Researcher: Let me put both chains down first. The target is an antibiotic biosynthesis monooxygenase from Streptomycetaceae, possibly one domain of it. Target sequence: MSVQATNTFHTKPGRAGELISTLRRVLPDTLTHGGCEEIRLWRDQDDEDRVVSITRWTTRGDYESYLTWREGTGDTAMFRELLTEDMEVRYYDEVFTAEA
The starting binder, a 94-residue minibinder, is this. Starting sequence: SSKKEKKALAKKLKKKGFSPAIIKAIVEPEEDKEEAIPYLKQRLKNHKAYYNKQMAKLNAAGGGASEEAKKKLHAQHKKTMEFLEARLEVALAQ
Where on the target does the binder sit?

Modeller: On two helical stretches and the loops beside them. The first stretch runs from S21 to T32 and leads into H33 and G34; the second runs from T68 to M78. The surface is mixed: greasy or aromatic at V26, P28, L31, W69 and M78, positive at R24, R25 and R70, negative at D29 and D75. Both the complexes and the verdicts on binding here are computed, not measured.

Researcher: Start with Y50, in the binder's helix 3. Were the binder to carry Y50R, how would it fare against the target relative to the parent?

Modeller: Likely far worse, by the prediction. In the parent, Y50 lies against the target's W69, G72 and T73. With R50 the model finds no placement it can trust, so there are no new contacts to compare. A plausible reason is that a charged, flexible chain replaces an aromatic ring beside a tryptophan. The starting design remains the parent.

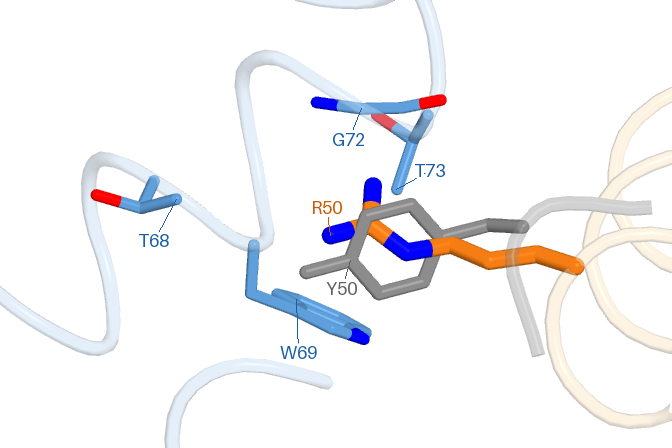
Y50R, with the old side chain in gray, the new one in orange, and the target's T68, W69, G72 and T73 in blue. Only one of the repeated predictions is pictured each time, with dashes for its possible hydrogen bonds; the text follows the consensus of the predictions, so the two can differ.

Researcher: One turn back along the same helix is H47. Is predicted binding gained or reduced with H47R?

Modeller: Reduced, and by a large margin. The parent's H47 packs against the target's W69 and T73 and hydrogen-bonds to D75. The mutant's pose is too uncertain to show what R47 does instead. Arginine is longer and fully charged, which may not suit this spot, even with an acid nearby. The parent is unchanged.

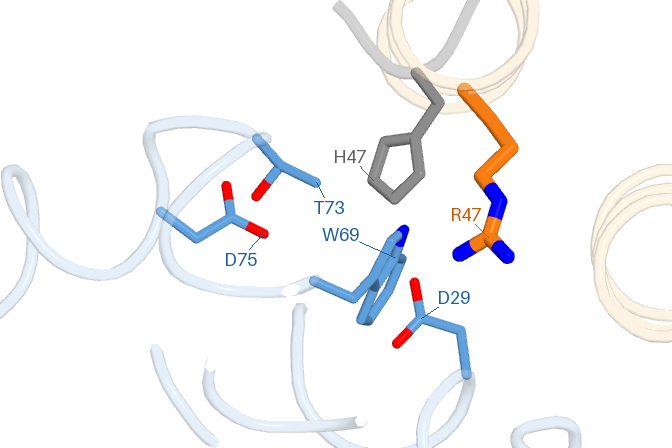
H47R, drawn with the target's D29, W69, T73 and D75.

Researcher: Now a double mutant: F18Y in a loop and T80R in helix 4. Can you tell me whether the pair improves or worsens predicted binding to the target?

Modeller: Neither; it looks neutral. F18 only grazes the target's T32, and Y18 has no lasting contact. T80 rests on the target's W69; R80 keeps that and adds a hydrogen bond to H33, while the binder's Q76 gives up its own packing on H33. That exchange may explain the level result, though the two edits aren't separated. The parent stays.

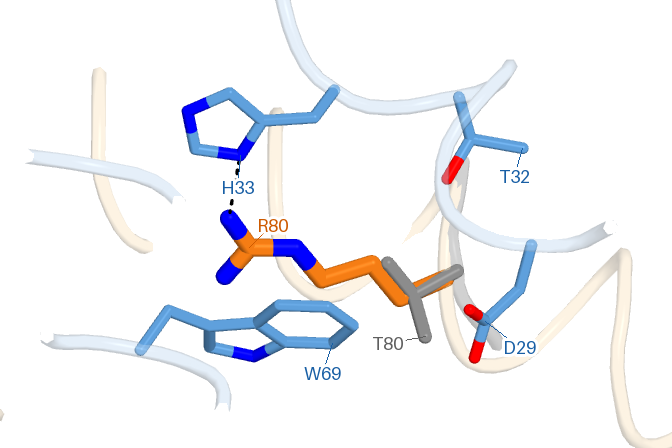
T80R, drawn with the target's D29, T32, H33 and W69.

Researcher: Back to helix 3, with Y39N and H47W together. Can you please tell me, is this mutant predicted to be better, worse, or the same as the parent for binding the target?

Modeller: Worse. Y39 packs on the target's R25, V26 and M78, and H47 has the W69, T73 and D75 contacts described before. Neither replacement is placed reliably. Asparagine is smaller and more polar than tyrosine, and tryptophan is much bulkier than histidine, so either edit could be at fault; the pair can't say which. The parent is kept.

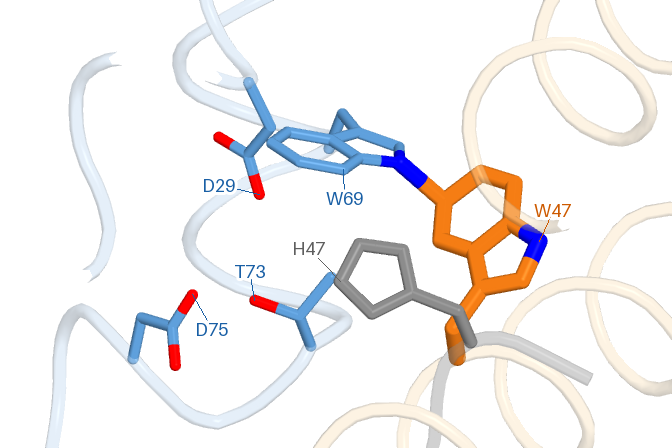
H47W, drawn with the target's D29, W69, T73 and D75.

Researcher: Over to helix 2. Were the binder to carry I22M, how would it fare against the target relative to the parent?

Modeller: Likely better, according to the model. Both the old isoleucine and the new methionine pack on the target's L31, so the greasy contact is preserved. Elsewhere, R43 now packs on the target's D75 and T80 hydrogen-bonds to T32, while H47 loses its hydrogen bond to D75. These contacts don't clearly account for the gain. I22M is carried forward, and the parent now has M22.

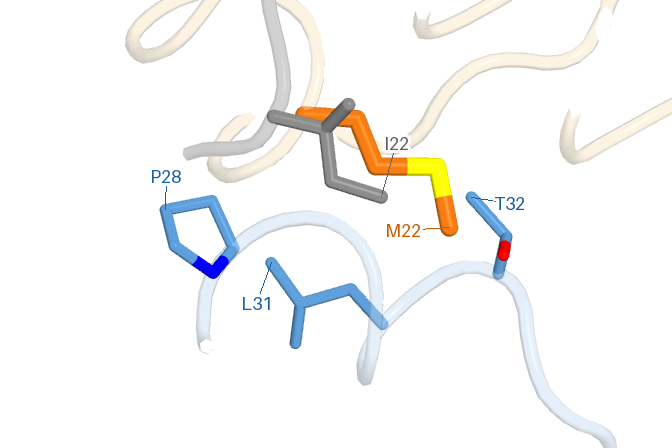
I22M, drawn with the target's P28, L31 and T32.

Researcher: On that new parent, take F83 in helix 4. Is predicted binding gained or reduced with F83A?

Modeller: Reduced. F83 covers the target's P28, D29 and T32, whereas A83 just grazes T32. The binder's M22 picks up packing on P28, apparently without making up the difference. The likely reason is size: alanine is too small to fill the phenylalanine's place. The M22 design stays the parent.

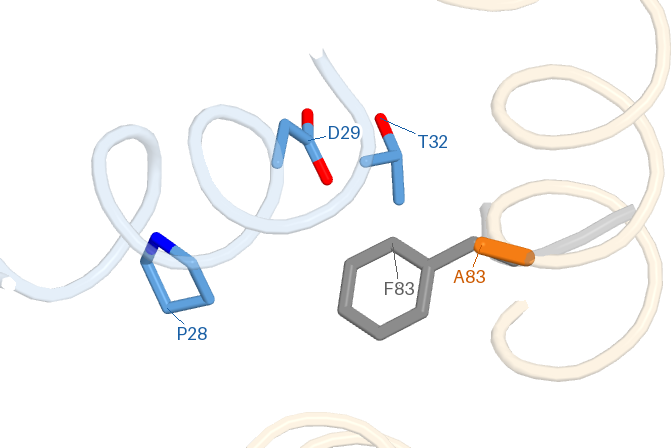
F83A, drawn with the target's P28, D29 and T32.

Researcher: Next, M22Q with E35I, the second edit being in helix 3. Can you tell me whether they improve or worsen predicted binding to the target?

Modeller: They worsen it. Q22 still packs on the target's L31, but it puts a polar group where methionine was greasy, which may cost something. E35 was only skirting the target's R25, and I35 has no steady contact. The binder's A25 gains packing on P28. With two edits at once, the blame can't be assigned. The parent holds.

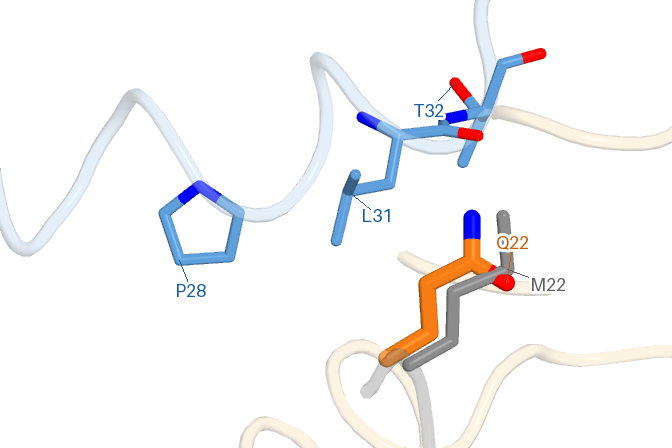
M22Q, drawn with the target's P28, L31 and T32.

Researcher: Another pair: E31K in a loop and F83M in helix 4. Is this mutant predicted to be better, worse, or the same as the parent for binding the target?

Modeller: Worse. M83 keeps packing on the target's D29 but drops P28 and T32. E31 had slight contact with S21 and R25; K31 has none that lasts. H47 regains its hydrogen bond to D75, while R43 loses its packing there. The smaller footprint at 83 may matter, and so may swapping a negative charge for a positive one near the target's R25. The parent is retained.

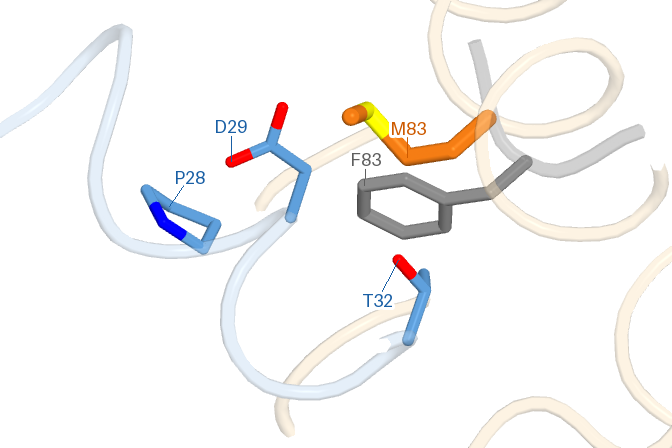
F83M, drawn with the target's P28, D29 and T32.

Researcher: And a polar side chain at that position? Were the binder to carry F83N, how would it fare against the target relative to the parent?

Modeller: Likely far worse, on the model's ranking. The phenylalanine's packing on the target's P28, D29 and T32 can't be traced to anything equivalent, because the mutant has no dependable pose. Asparagine is both smaller and more polar, a probable double loss here. The parent is still the M22 design.

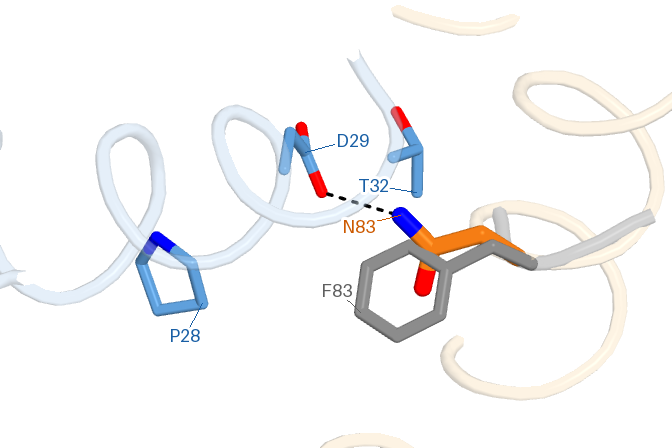
F83N, drawn with the target's P28, D29 and T32.

Researcher: Now R43K and H47Q together, both in helix 3. Is predicted binding gained or reduced?

Modeller: Gained, and by a large margin. R43 had salt bridges to the target's D29 and D75; K43 keeps the one to D75, packs on W69, T73 and D75, and hydrogen-bonds to T73. Q47 trades the histidine's packing on W69 and T73 for a hydrogen bond to W69. Nearby, Y39 now packs on and hydrogen-bonds to D75, and E35 packs on R25, while T80 leaves W69. Glutamine is polar but uncharged, which may suit position 47, though the pair alone can't divide the credit. Both edits are carried forward: the parent now has M22, K43 and Q47.

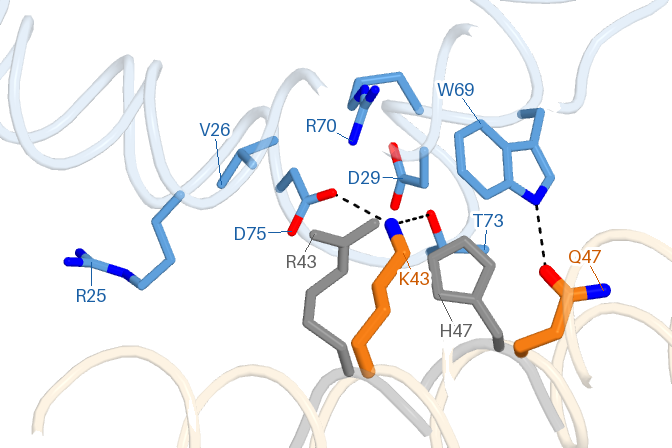
R43K and H47Q, drawn with the target's R25, V26, D29, W69, R70, T73 and D75.

Researcher: Can you tell me whether K79R, in helix 4, improves or worsens predicted binding to the target?

Modeller: Neither; it looks neutral. K79 packs on the target's T32, and R79 does the same. Both are long and positively charged, so a level result is unsurprising. The parent stands.

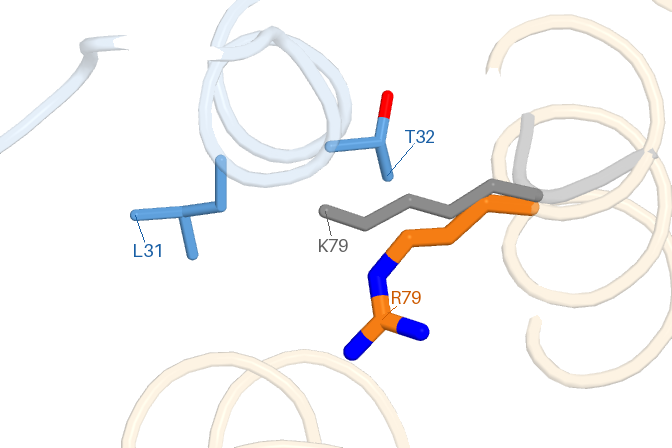
K79R, drawn with the target's L31 and T32.

Researcher: Then put arginine back at 43. Is the K43R mutant predicted to be better, worse, or the same as the parent for binding the target?

Modeller: About the same. R43 bridges to the target's D29 and D75 and packs on T73, giving up lysine's packing on W69 and its hydrogen bond to T73; T80 returns to W69. Either positive residue can pair with the acids, despite sitting near the target's R70. This also helps with the earlier double mutant: since arginine does as well with Q47 present, most of that predicted gain seems to come from H47Q. The parent keeps K43.

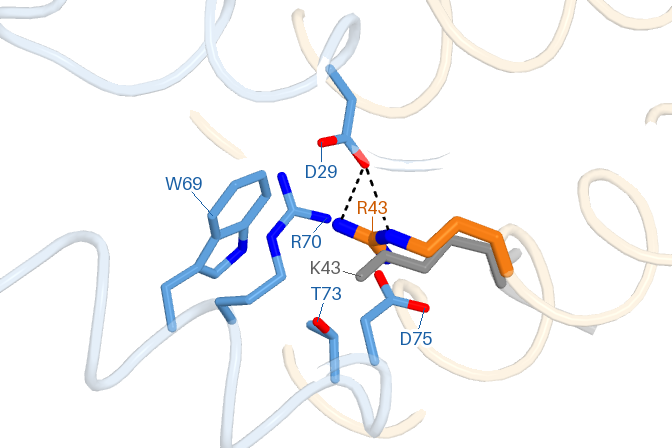
K43R, drawn with the target's D29, W69, R70, T73 and D75.

Researcher: Y50 again, now with a greasy replacement. Were the binder to carry Y50L, how would it fare against the target relative to the parent?

Modeller: Likely far worse, in the model's view. L50 still packs on the target's W69 and G72 but loses T73, and the binder's L84 comes away from D29. Being greasy is evidently not enough; the tyrosine's larger aromatic ring probably matters. The parent is unchanged.

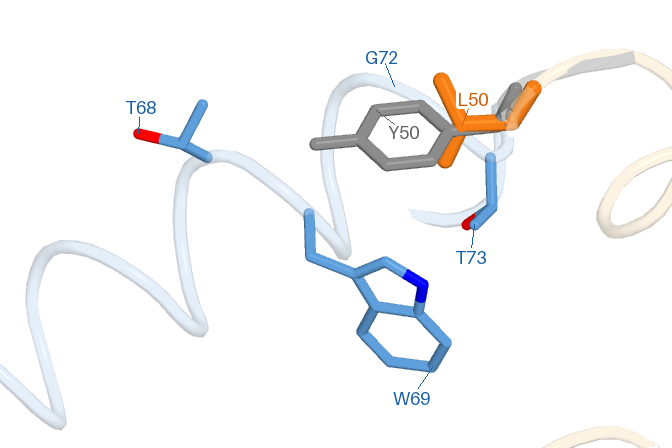
Y50L, drawn with the target's T68, W69, G72 and T73.

Researcher: Is predicted binding gained or reduced with K6L, in helix 1, plus E30V, in a loop?

Modeller: Neither; it's unchanged. Position 6 has no steady target contact before or after. E30 makes a salt bridge to the target's R24, along with a hydrogen bond from its backbone, and V30 loses both. The neighbouring E31 then forms a salt bridge to R24, which may compensate, though it gives up its packing on R25. The parent stays put.

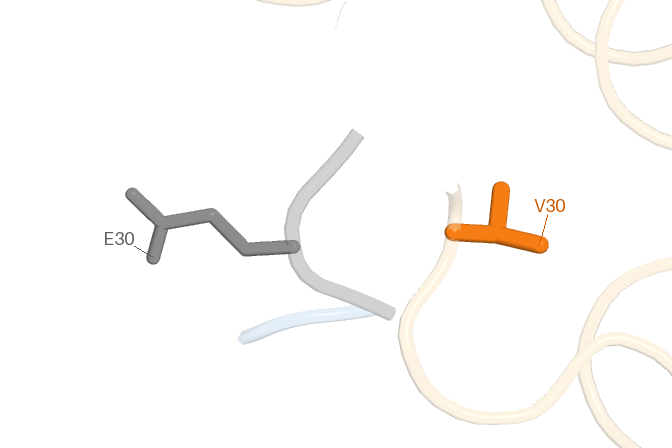
E30V, with the old binder laid onto the new pose and no target residue close enough to draw.

Researcher: Can you tell me whether E35P improves or worsens predicted binding to the target?

Modeller: Neither; it comes out level. E35 packs on the target's R25 and forms a salt bridge with it. P35 keeps the packing but, being uncharged, can't keep the bridge. That suggests the bridge adds little by itself. The parent remains.

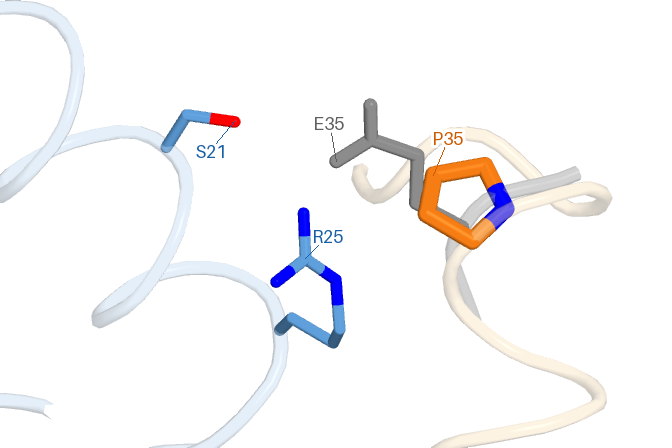
E35P, drawn with the target's S21 and R25.

Researcher: Next door, is the A36V mutant predicted to be better, worse, or the same as the parent for binding the target?

Modeller: About the same. A36 hardly meets the target's R25, while the larger V36 packs on it. Meanwhile E30 loses its salt bridge to R24 and E31 its packing on R25, so the gain and losses may cancel. No change of parent.

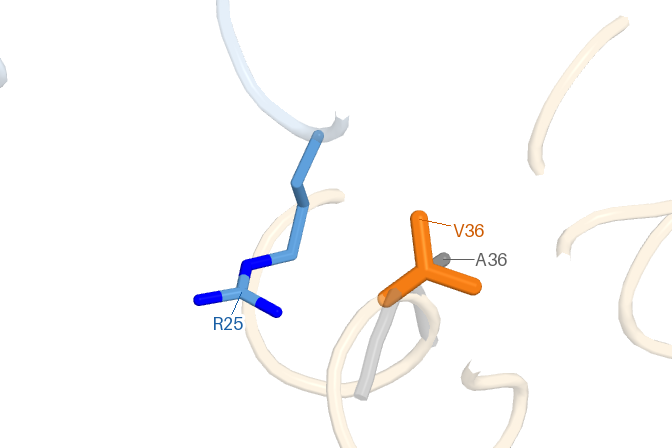
A36V, drawn with the target's R25.

Researcher: Were the binder to carry A86G, in helix 4, how would it fare against the target relative to the parent?

Modeller: Likely on par with it. Neither A86 nor G86 has a steady target contact, which fits the flat result. Glycine generally makes helices more flexible, but no penalty shows in this prediction. The parent is kept.

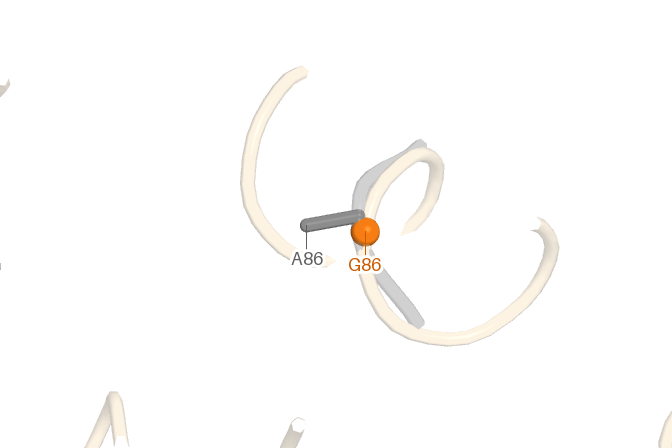
A86G, with no target residue close enough to draw.

Researcher: Is predicted binding gained or reduced with A93I, further along helix 4?

Modeller: Neither; it's level. Position 93 has no steady target contact with either residue. The binder's A21 and M22 lose their packing on the target's L31, yet the ranking doesn't move, and the contacts don't explain why. The parent keeps A93.

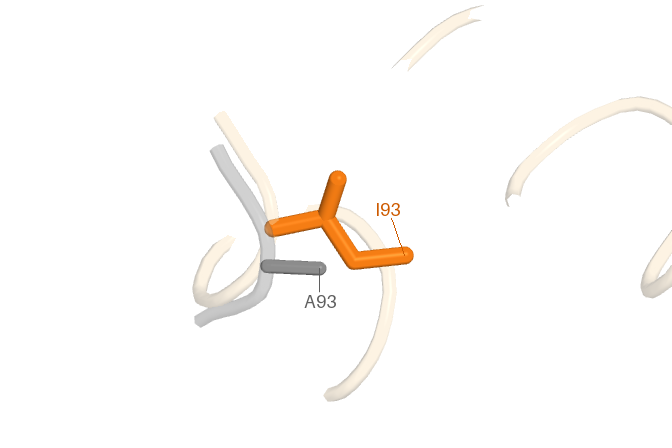
A93I, with no target residue close enough to draw.

Researcher: So which design comes out best overall?

Modeller: The parent with I22M, R43K and H47Q, predicted to bind far better than the starting design. Final sequence: SSKKEKKALAKKLKKKGFSPAMIKAIVEPEEDKEEAIPYLKQKLKNQKAYYNKQMAKLNAAGGGASEEAKKKLHAQHKKTMEFLEARLEVALAQ

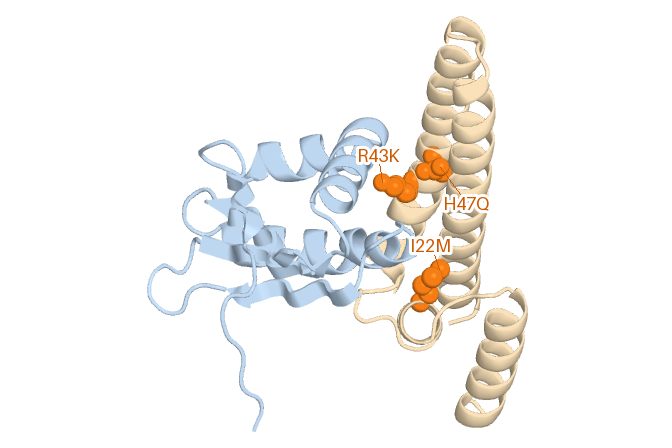
The whole final complex, with the target in pale blue, the binder in pale orange, and the side chains that differ from the start as orange spheres.

Researcher: What does this target want from a binder, then?

Modeller: The predictions favor a large aromatic at 50, against the target's W69, G72 and T73; arginine and leucine both fall far short there. They favor phenylalanine at 83, over P28, D29 and T32: alanine is worse and asparagine far worse, while methionine was tested only alongside E31K. At 47, uncharged glutamine looks best, and arginine is to be avoided; tryptophan did badly, but only together with Y39N. At 43, a positive charge facing D75 works as either lysine or arginine. At 22, methionine beats isoleucine against L31, and glutamine is doubtful, having been tried only with E35I.

The edge near R24 and R25 is more forgiving: losing the acid at 30 or 35 costs nothing visible, perhaps because neighbours compensate. Swaps at 79, 86 and 93 change little. So the predictions favor protecting the aromatic contacts first, and keeping charge or small polar groups out of those places.